# Minibinder mutations against a Phaeodactylibacter DUF302 protein

The target was a DUF302 domain-containing protein from Phaeodactylibacter sp.

Target sequence: MKSNFLGFHLFPLSDWRQLGPRLSGNNARHILAVIEHQETDEELTDFLGKILSAAKINLGQDALLLKVTKGENISFSNLSQSMPARHVLLFGAEPRQLGLHFALPLNQPVKVGGTCFLLAHPLGALFEEREAESRPAAAALWKNLKQLFLDSETLS

Starting binder: SEYVELEVTYRDGTVETYAVYNPTPKKVEKFKNAIKEYAKTPESKDIKTLKVYNVVGGVRFFLQKVTILDGKGNYEVEEA

This is the structural model for those sequences.
Amino acid sequence: MKSNFLGFHLFPLSDWRQLGPRLSGNNARHILAVIEHQETDEELTDFLGKILSAAKINLGQDALLLKVTKGENISFSNLSQSMPARHVLLFGAEPRQLGLHFALPLNQPVKVGGTCFLLAHPLGALFEEREAESRPAAAALWKNLKQLFLDSETLS
Amino acid sequence: SEYVELEVTYRDGTVETYAVYNPTPKKVEKFKNAIKEYAKTPESKDIKTLKVYNVVGGVRFFLQKVTILDGKGNYEVEEA
């Protein structure tokens, strides 16, 4: 369909059926992890798996992994209708890359429509920080992962 | 926060998804009517369905489904 339709501007969003190898995982716990495709290799994907494992999340079994490219916009509503998400972890990707237009401050989770969204630093930046004397990005990420996935046993 | 999604399913099974941003109630109704008018045209011949959703907080709410029957101006409409 043309992007200019009877006076309406149609902004194309990628459908999950078109994502192919950029979408993987069994999604058993309804966790969507979004990473930058062009900056992510096997080593960074393994690193993400270790991060999530610390929060008792198995990346391949529990989560859905989505690799996005710069300038790409994906319909999160379409994806989540087919592959539900209760938590969305954005590693450098922004909500508008999922077709969403709301404020999501870095390292400050926001709950919208029954889904919790967390914006974290890009995976590459977290990886490079491993060798630094101070790891504030990793610490902020861990605080949030612990709160979201490990600390819920007390009441909720 | 709130926008409209159009999901186009073609007869060959391919699917295209589009956003229309900054909707008002009037703009949404105008868009739904434009879809019905489009369904009457030969340009729609390769389309099976056009689905319109309101999206709030990342959640779809069904508004309209237009089913193209024969590409000769015959179509069906289902509305919320």
């Amino acid at each position: 369909m043309k992007s200019n339709f009877l006076g309406f501007h149609l902004f194309p969003l990628s459908d999950w059926r078109q994502l192919g190898p950029r979408l993987s995982g069994n999604n058993a716990r309804h966790i969507l992890a979004v990473i930058e495709h062009q900056e992510t290799d096997e080593e960074l994907t393994d690193f993400l798996g270790k991060i999530l494992s610390a929060a008792k999340i198995n990346l391949g079994q529990d989560a859905l992994l989505l690799k996005v490219t710069k300038g790409e916009n994906i319909s999160f509503s379409n994806l989540s209708q087919s592959m539900p998400a209760r938590h969305v972890l954005l590693f450098g990707a922004e909500p508008r890359q999922l077709g969403l237009h709301f404020a999501l401050p870095l390292n400050q989770p926001v709950k919208v429509g029954g889904t919790c969204f967390l914006l974290a630093h890009p995976l590459g930046a977290l990886f490079e920080e491993r060798e630094a004397e101070s790891r504030p990005a990793a610490a902020a990420l861990w605080k949030n992962l612990k709160q979201l996935f490990l600390d819920s046993e007390t009441l909720s | 926060s709130e926008y409209v999604e159009l999901e186009v399913t073609y007869r060959d099974g391919t699917v295209e998804t589009y956003a229309v941003y900054n909707p008002t109630p009037k703009k949404v109704e105008k868009f739904k009517n434009a879809i019905k008018e489009y369904a009457k045209t030969p340009e729609s011949k390769d389309i099976k369905t056009l689905k319109v959703y309101n999206v709030v907080g990342g959640v779809r709410f069904f508004l309209q489904k237009v089913t193209i029957l024969d590409g000769k101006g015959n179509y069906e409409v289902e509305e919320a």

All structures and binding effects here were computed, and would need confirming by experiment.

## Round 1: F to L at position 31

F31, in the binder's first helix, packed against target F5, F8 and L10. The mutation greatly increased predicted affinity over the starting design, and the variant became the running best.

L31 kept only the F8 contact, while binder L6 moved from target M1 to L10. The smaller side chain may have let this hydrophobic patch repack, though the contacts did not explain so large a gain.

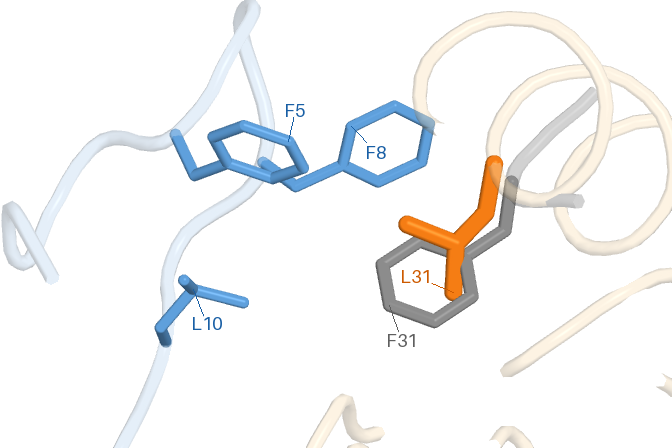
F to L at position 31 beside target F5, F8 and L10, with the old side chain gray, the new one orange and target residues blue. In every panel, a dashed line is a polar contact in that particular model; the discussion ignores those that don't recur across predictions.

## Round 2: T to N at position 17, Y to W at 18, V to H at 59

On the binder's second strand, T17 paired with target L13's backbone and hydrogen-bonded to D15. Binder Y18 packed on target M1, L10, F11 and P12 and hydrogen-bonded to M1's backbone, while binder V59 grazed target S77. Relative to the running best, this variant was predicted to bind worse.

The pose shifted, the side-chain bonds to target D15 and M1 disappeared, and H59 found no steady partner. No single mutation could be blamed.

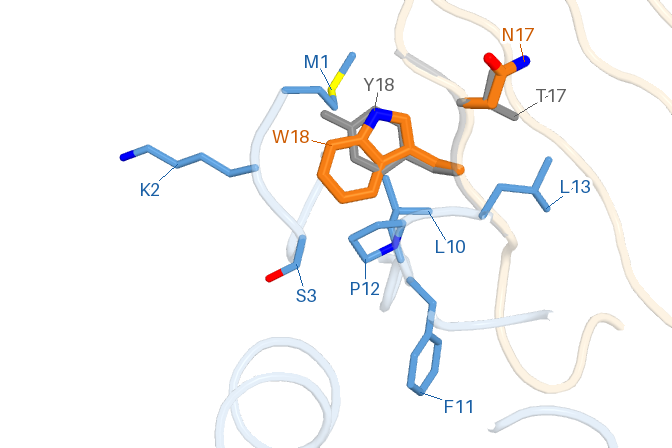
Mutations to N17 and W18 near target M1 and L10 to L13, with the old binder overlaid on the new pose.

## Round 3: Y to W at position 18

Binder Y18 both covered target L10 to P12 and bonded to M1's backbone. With this mutation alone, the binder was predicted to underperform the running best.

W18 kept the packing and reached target S3, but lost the M1 bond. The pose shifted, and binder E5 lost its bonds to target S75 and S77. In this background, the larger ring probably unsettled neighboring contacts.

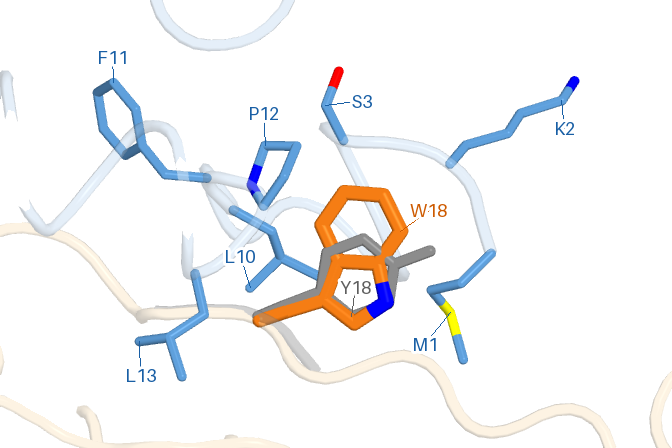
Y to W at position 18 near target M1, S3 and L10 to L13, with the old binder overlaid on the new pose.

## Round 4: Y to H at position 3

Y3, on the binder's first strand, lay against target G99 and H101. Of the running best and this variant, the better predicted binder was the running best, by a wide margin.

H3 only brushed target L13, and in the shifted pose binder E5 again lost target S75 and S77. With these neighbors, the smaller, more polar ring apparently could not hold tyrosine's place.

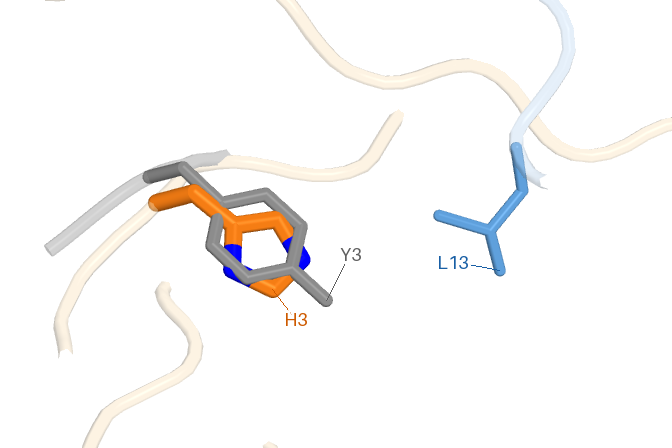
Y to H at position 3 near target L13, with the old binder overlaid on the new pose.

## Round 5: Y to W at position 10, A to K at 19, L to I at 50

Binder Y10 hydrogen-bonded to target M1's backbone, and binder L50 grazed M1. Binder A19 paired with target F11's backbone and packed on L13. Swapping in all three gave a far weaker predicted binder.

The variant could not be docked with confidence. A long, charged lysine may have suited the hydrophobic site poorly, but it was not tested alone.

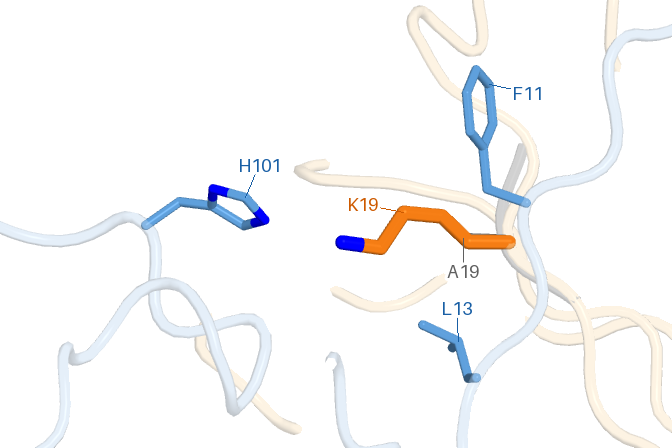
A to K at position 19 near target F11, L13 and H101, overlaid on the earlier pose.

## Round 6: E to Q at position 5, E to M at 16, K to M at 27, L to D at 50

Binder E5 packed on target L13 and hydrogen-bonded to S75 and S77. Binder E16 bonded to target M1's backbone, binder K27 lay on target F8, and binder L50 brushed target M1. The modelled hold on the target became much looser.

No reliable pose emerged. Methionine could not have reproduced E16's side-chain bond, one of several possible causes.

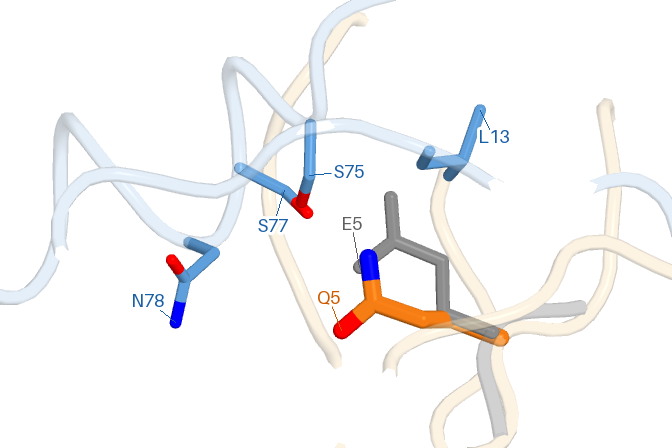
E to Q at position 5 near target L13, S75, S77 and N78, overlaid on the earlier pose.

## Round 7: Y to W at position 18, L to F at 31, V to H at 59

Binder Y18 contacted target M1 and L10 to P12, while binder L31 and V59 touched target F8 and S77, respectively. Predicted affinity decreased relative to the running best.

F31 regained target F5 and L10, but H59 had no stable contact. The pose shifted and binder E5 lost both serine bonds, as with W18 alone, suggesting a shared cause.

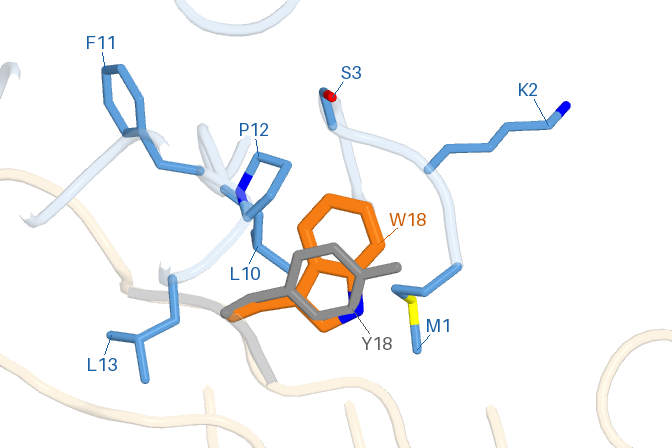
Y to W at position 18 near target M1 and L10 to L13, with the old binder overlaid on the new pose.

## Round 8: Y to R at position 3, E to T at 5, A to E at 34, R to K at 60

Binder Y3 lay on target G99 and H101, and binder E5 bonded to target S75 and S77. Binder A34 packed on target L6, and binder R60 bonded to target S77 and Q81. Relative to the running best, the variant was expected to bind far worse.

Its placement was uncertain. Shortening position 5 or putting a charge beside target L6 could each have contributed.

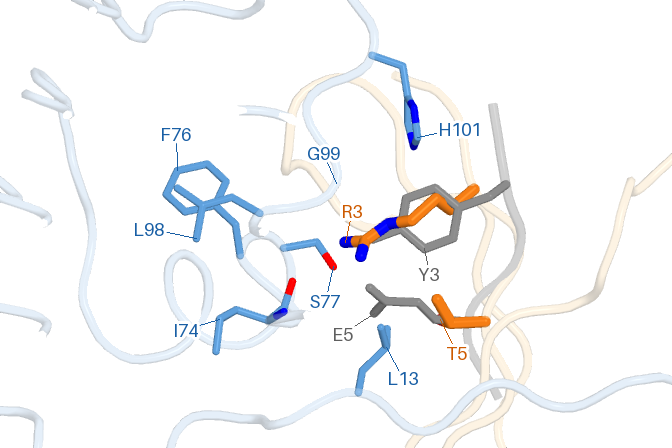
Mutations to R3 and T5 near target L13, S77, G99 and H101, overlaid on the earlier pose.

## Round 9: V to A at position 20

V20, on the binder's second strand, only skimmed target F8, H9 and L10. The mutant was predicted to fall far short of the running best.

No dependable pose was found, which such light contacts did not explain. Valine favors strands more than alanine does, so it may have supported the binder's own structure.

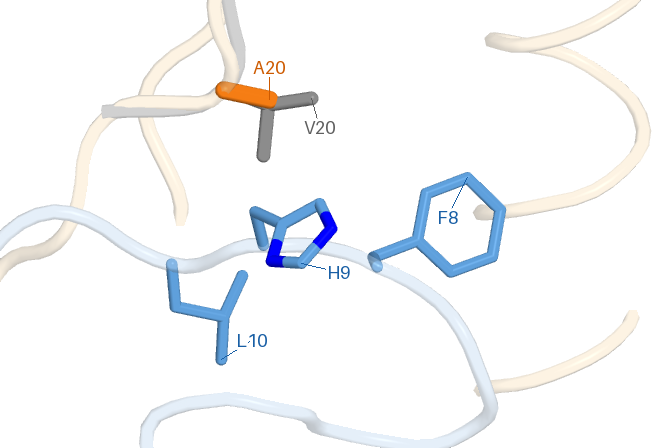
V to A at position 20 near target F8, H9 and L10, overlaid on the earlier pose.

## Round 10: S to Y at position 1, E to Y at 5, A to F at 19, G to S at 58

Binder S1 bonded to target H101's backbone, and binder E5 to target S75 and S77. Binder A19 paired with target F11, and binder G58 skimmed target F76, S77, S80 and L100. Of the two designs, the running best was by far the better predicted binder.

The variant had no convincing pose. Three new aromatic rings may have crowded the interface.

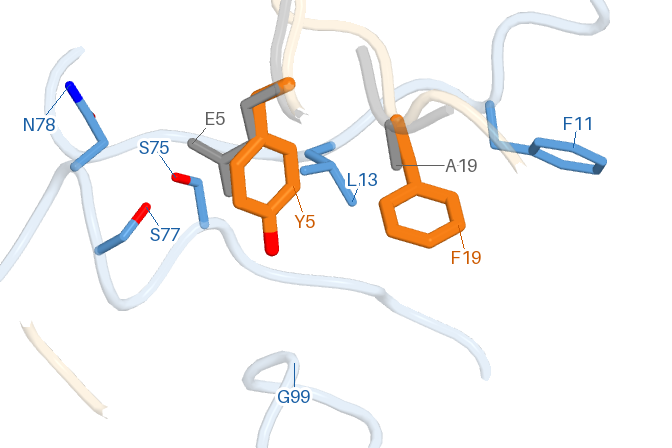
Mutations to Y5 and F19 near target F11, L13, S75 and S77, overlaid on the earlier pose.

## Round 11: A to P at position 19

Binder A19 hydrogen-bonded backbone to backbone with target F11 and packed on L13. With proline swapped in, the binder ended up far weaker in the prediction.

It could not be placed reliably. Proline lacks a backbone NH and distorts strands, so it probably disrupted the pairing with the target.

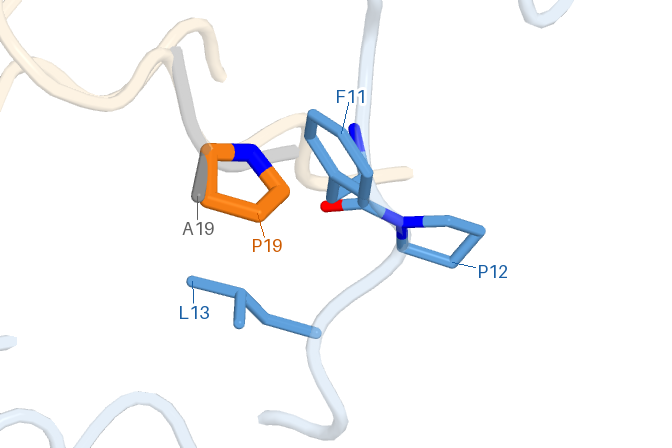
A to P at position 19 near target F11, P12 and L13, overlaid on the earlier pose.

## Round 12: Y to F at position 3

Binder Y3 rested on target G99 and H101. Removing its hydroxyl made the computed hold on the target much looser.

F3 packed on the same residues, so the contacts did not account for the drop. A polar group on the ring may have mattered, although round 4 showed that polarity alone was insufficient.

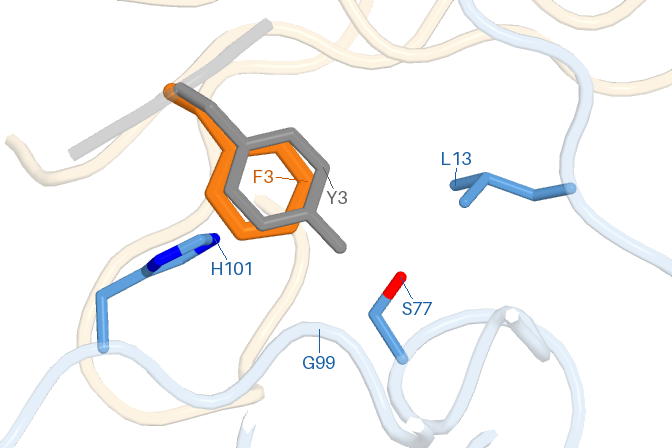
Y to F at position 3 beside target L13, S77, G99 and H101.

## Round 13: S to H at position 1, V to Y at 15, A to T at 19, G to V at 58

Binder S1 bonded to target H101, and binder V15 packed on target R17 and bonded through its backbone to Q18. Binder A19 paired with target F11, while binder G58 lay near target F76 and L100. Predicted affinity fell far below that of the running best.

No trustworthy pose resulted. Every mutation added bulk, and replacing glycine may also have strained its loop.

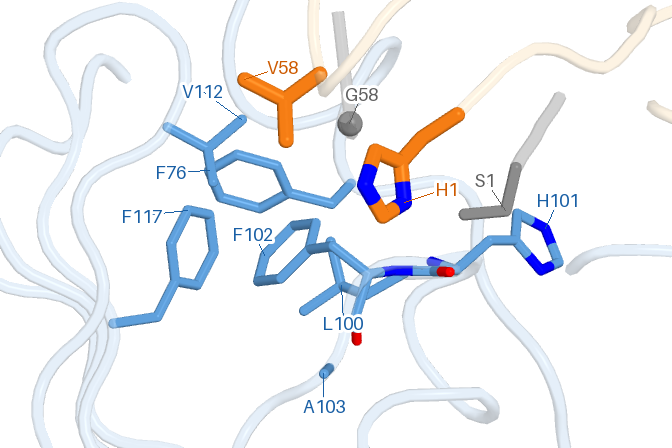
Mutations to H1 and V58 near target F76, L100, H101 and F102.

## Round 14: V to T at position 15, Y to F at 21, L to I at 31, V to K at 59

Binder V15, Y21 and L31 packed on target R17, F11 and F8, respectively, and binder V59 grazed target S77. Relative to the running best, this combination was predicted to bind much worse.

Although three mutations were conservative, the binding pose was left unresolved, and no cause could be singled out.

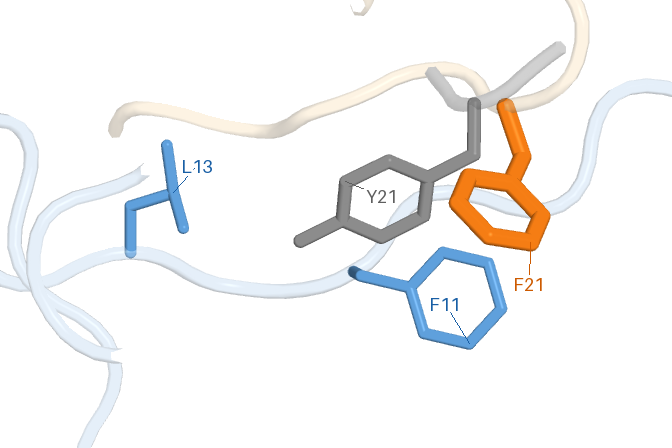
Y to F at position 21 near target F11 and L13, overlaid on the earlier pose.

## Round 15: E to L at position 5

Binder E5 lay against target L13 and hydrogen-bonded to S75 and S77. The leucine variant was predicted to underperform the running best by a large margin.

It gave no confident docking. Leucine could have packed on target L13 but could not bond to the serines, suggesting that glutamate's polar tip mattered.

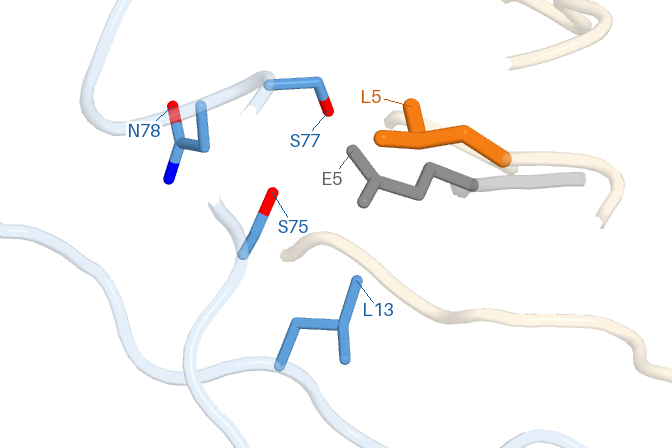
E to L at position 5 near target L13, S75, S77 and N78.

## Round 16: Y to W at position 18, L to F at 31, R to N at 60

Binder Y18 contacted target M1 and L10 to P12, and binder L31 touched target F8. R60, on the binder's fourth strand, bonded to target S77 and Q81 and packed on S77 and N78. Of the two designs, the better predicted binder was the variant, which became the running best with all three mutations.

W18 traded the target M1 hydrogen bond for packing on S3, and F31 covered target F5, F8 and L10. N60 kept both hydrogen bonds, while binder E5 left target L13 and S77 and bonded to N78.

W18 and F31 had also appeared in round 7, with H59 and R60, where the pose shifted. The shorter, neutral N60 may have helped accommodate them, but it was never tested alone.

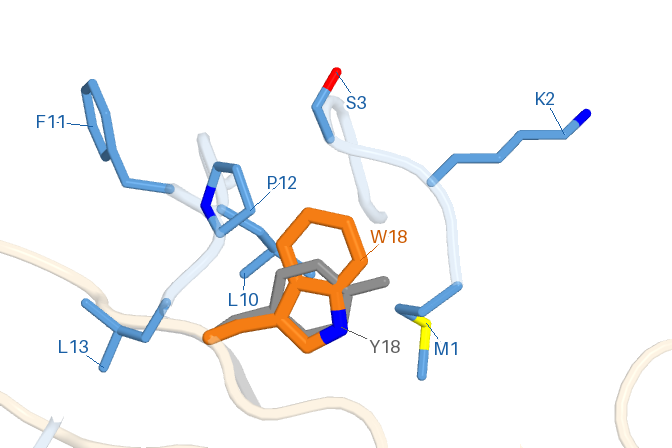
Y to W at position 18 beside target M1, S3 and L10 to L13.

## Round 17: Y to H at position 3, T to N at 17, P to L at 23, V to H at 59

Binder Y3 now packed only on target G99, and binder T17 paired with target L13. Loop residue P23 of the binder had no steady contact, and binder V59 grazed target S77. Swapping in all four produced a stronger predicted binder, and they were kept.

H3 stayed on target G99 and hydrogen-bonded to H101. N17 added bonds to target D15 and N78, and H59 bonded to target G113's backbone. L23 packed on target F8 as binder K27 left it.

H3, N17 and H59 had each appeared in losing variants, but only with shifted poses. Their polar groups probably needed this arrangement to reach partners, though credit could not be divided among the four mutations.

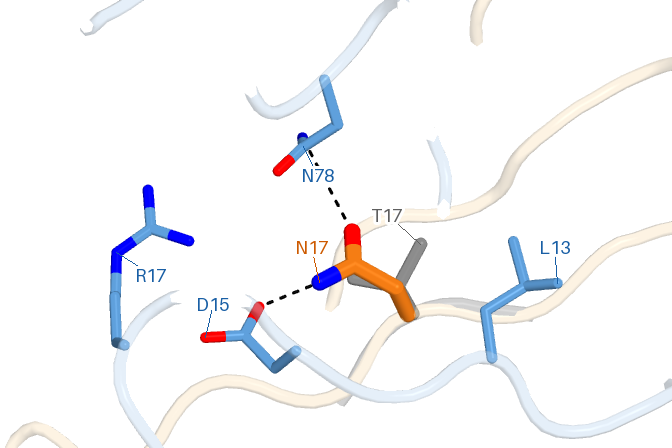
T to N at position 17 beside target L13, D15, R17 and N78.

## The final design

The round 17 variant was the best overall, with a confidently modelled interface and far better predicted binding than the start. It carried H3, N17, W18, L23, H59 and N60, with position 31 back to phenylalanine.

Final binder: SEHVELEVTYRDGTVENWAVYNLTPKKVEKFKNAIKEYAKTPESKDIKTLKVYNVVGGHNFFLQKVTILDGKGNYEVEEA

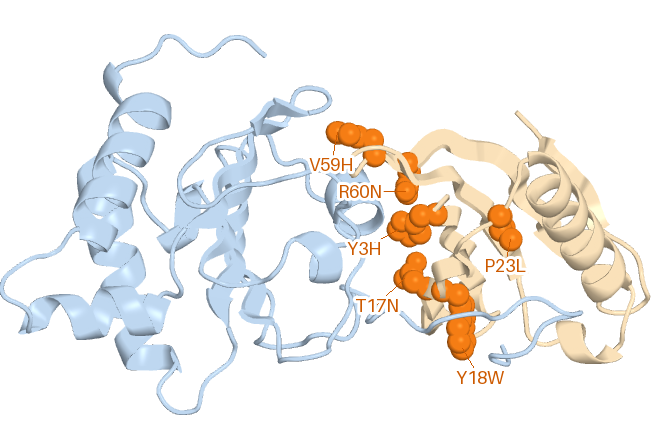
The final complex, with the target pale blue, the binder pale orange and side chains that differ from the start as orange spheres.

## What the predictions favored

The predictions favored a binder strand paired with target F11 and L13 through binder positions 19 and 17. Alanine at 19 and valine at 20 were best left alone: proline at 19 and alanine at 20 each proved very costly, as did every combination that enlarged 19.

The target's hydrophobic N-terminal stretch favored an aromatic ring at binder position 18 and nonpolar side chains at 23, 31, 34 and 35. Target M1's backbone took hydrogen bonds from binder Y10 and E16.

The polar patch from target S75 to Q81 favored hydrogen-bonding side chains: glutamate at binder position 5, where every variant with a replacement fared far worse, and finally asparagine at 17 and 60. Binder position 3 favored a ring with a polar group near target G99 and H101, rather than phenylalanine.

The main things to avoid were disrupting the strand pairing, removing E5's polar tip and judging a mutation apart from its neighbors. W18 and H3 each lowered predicted binding alone, yet both belonged to the best design.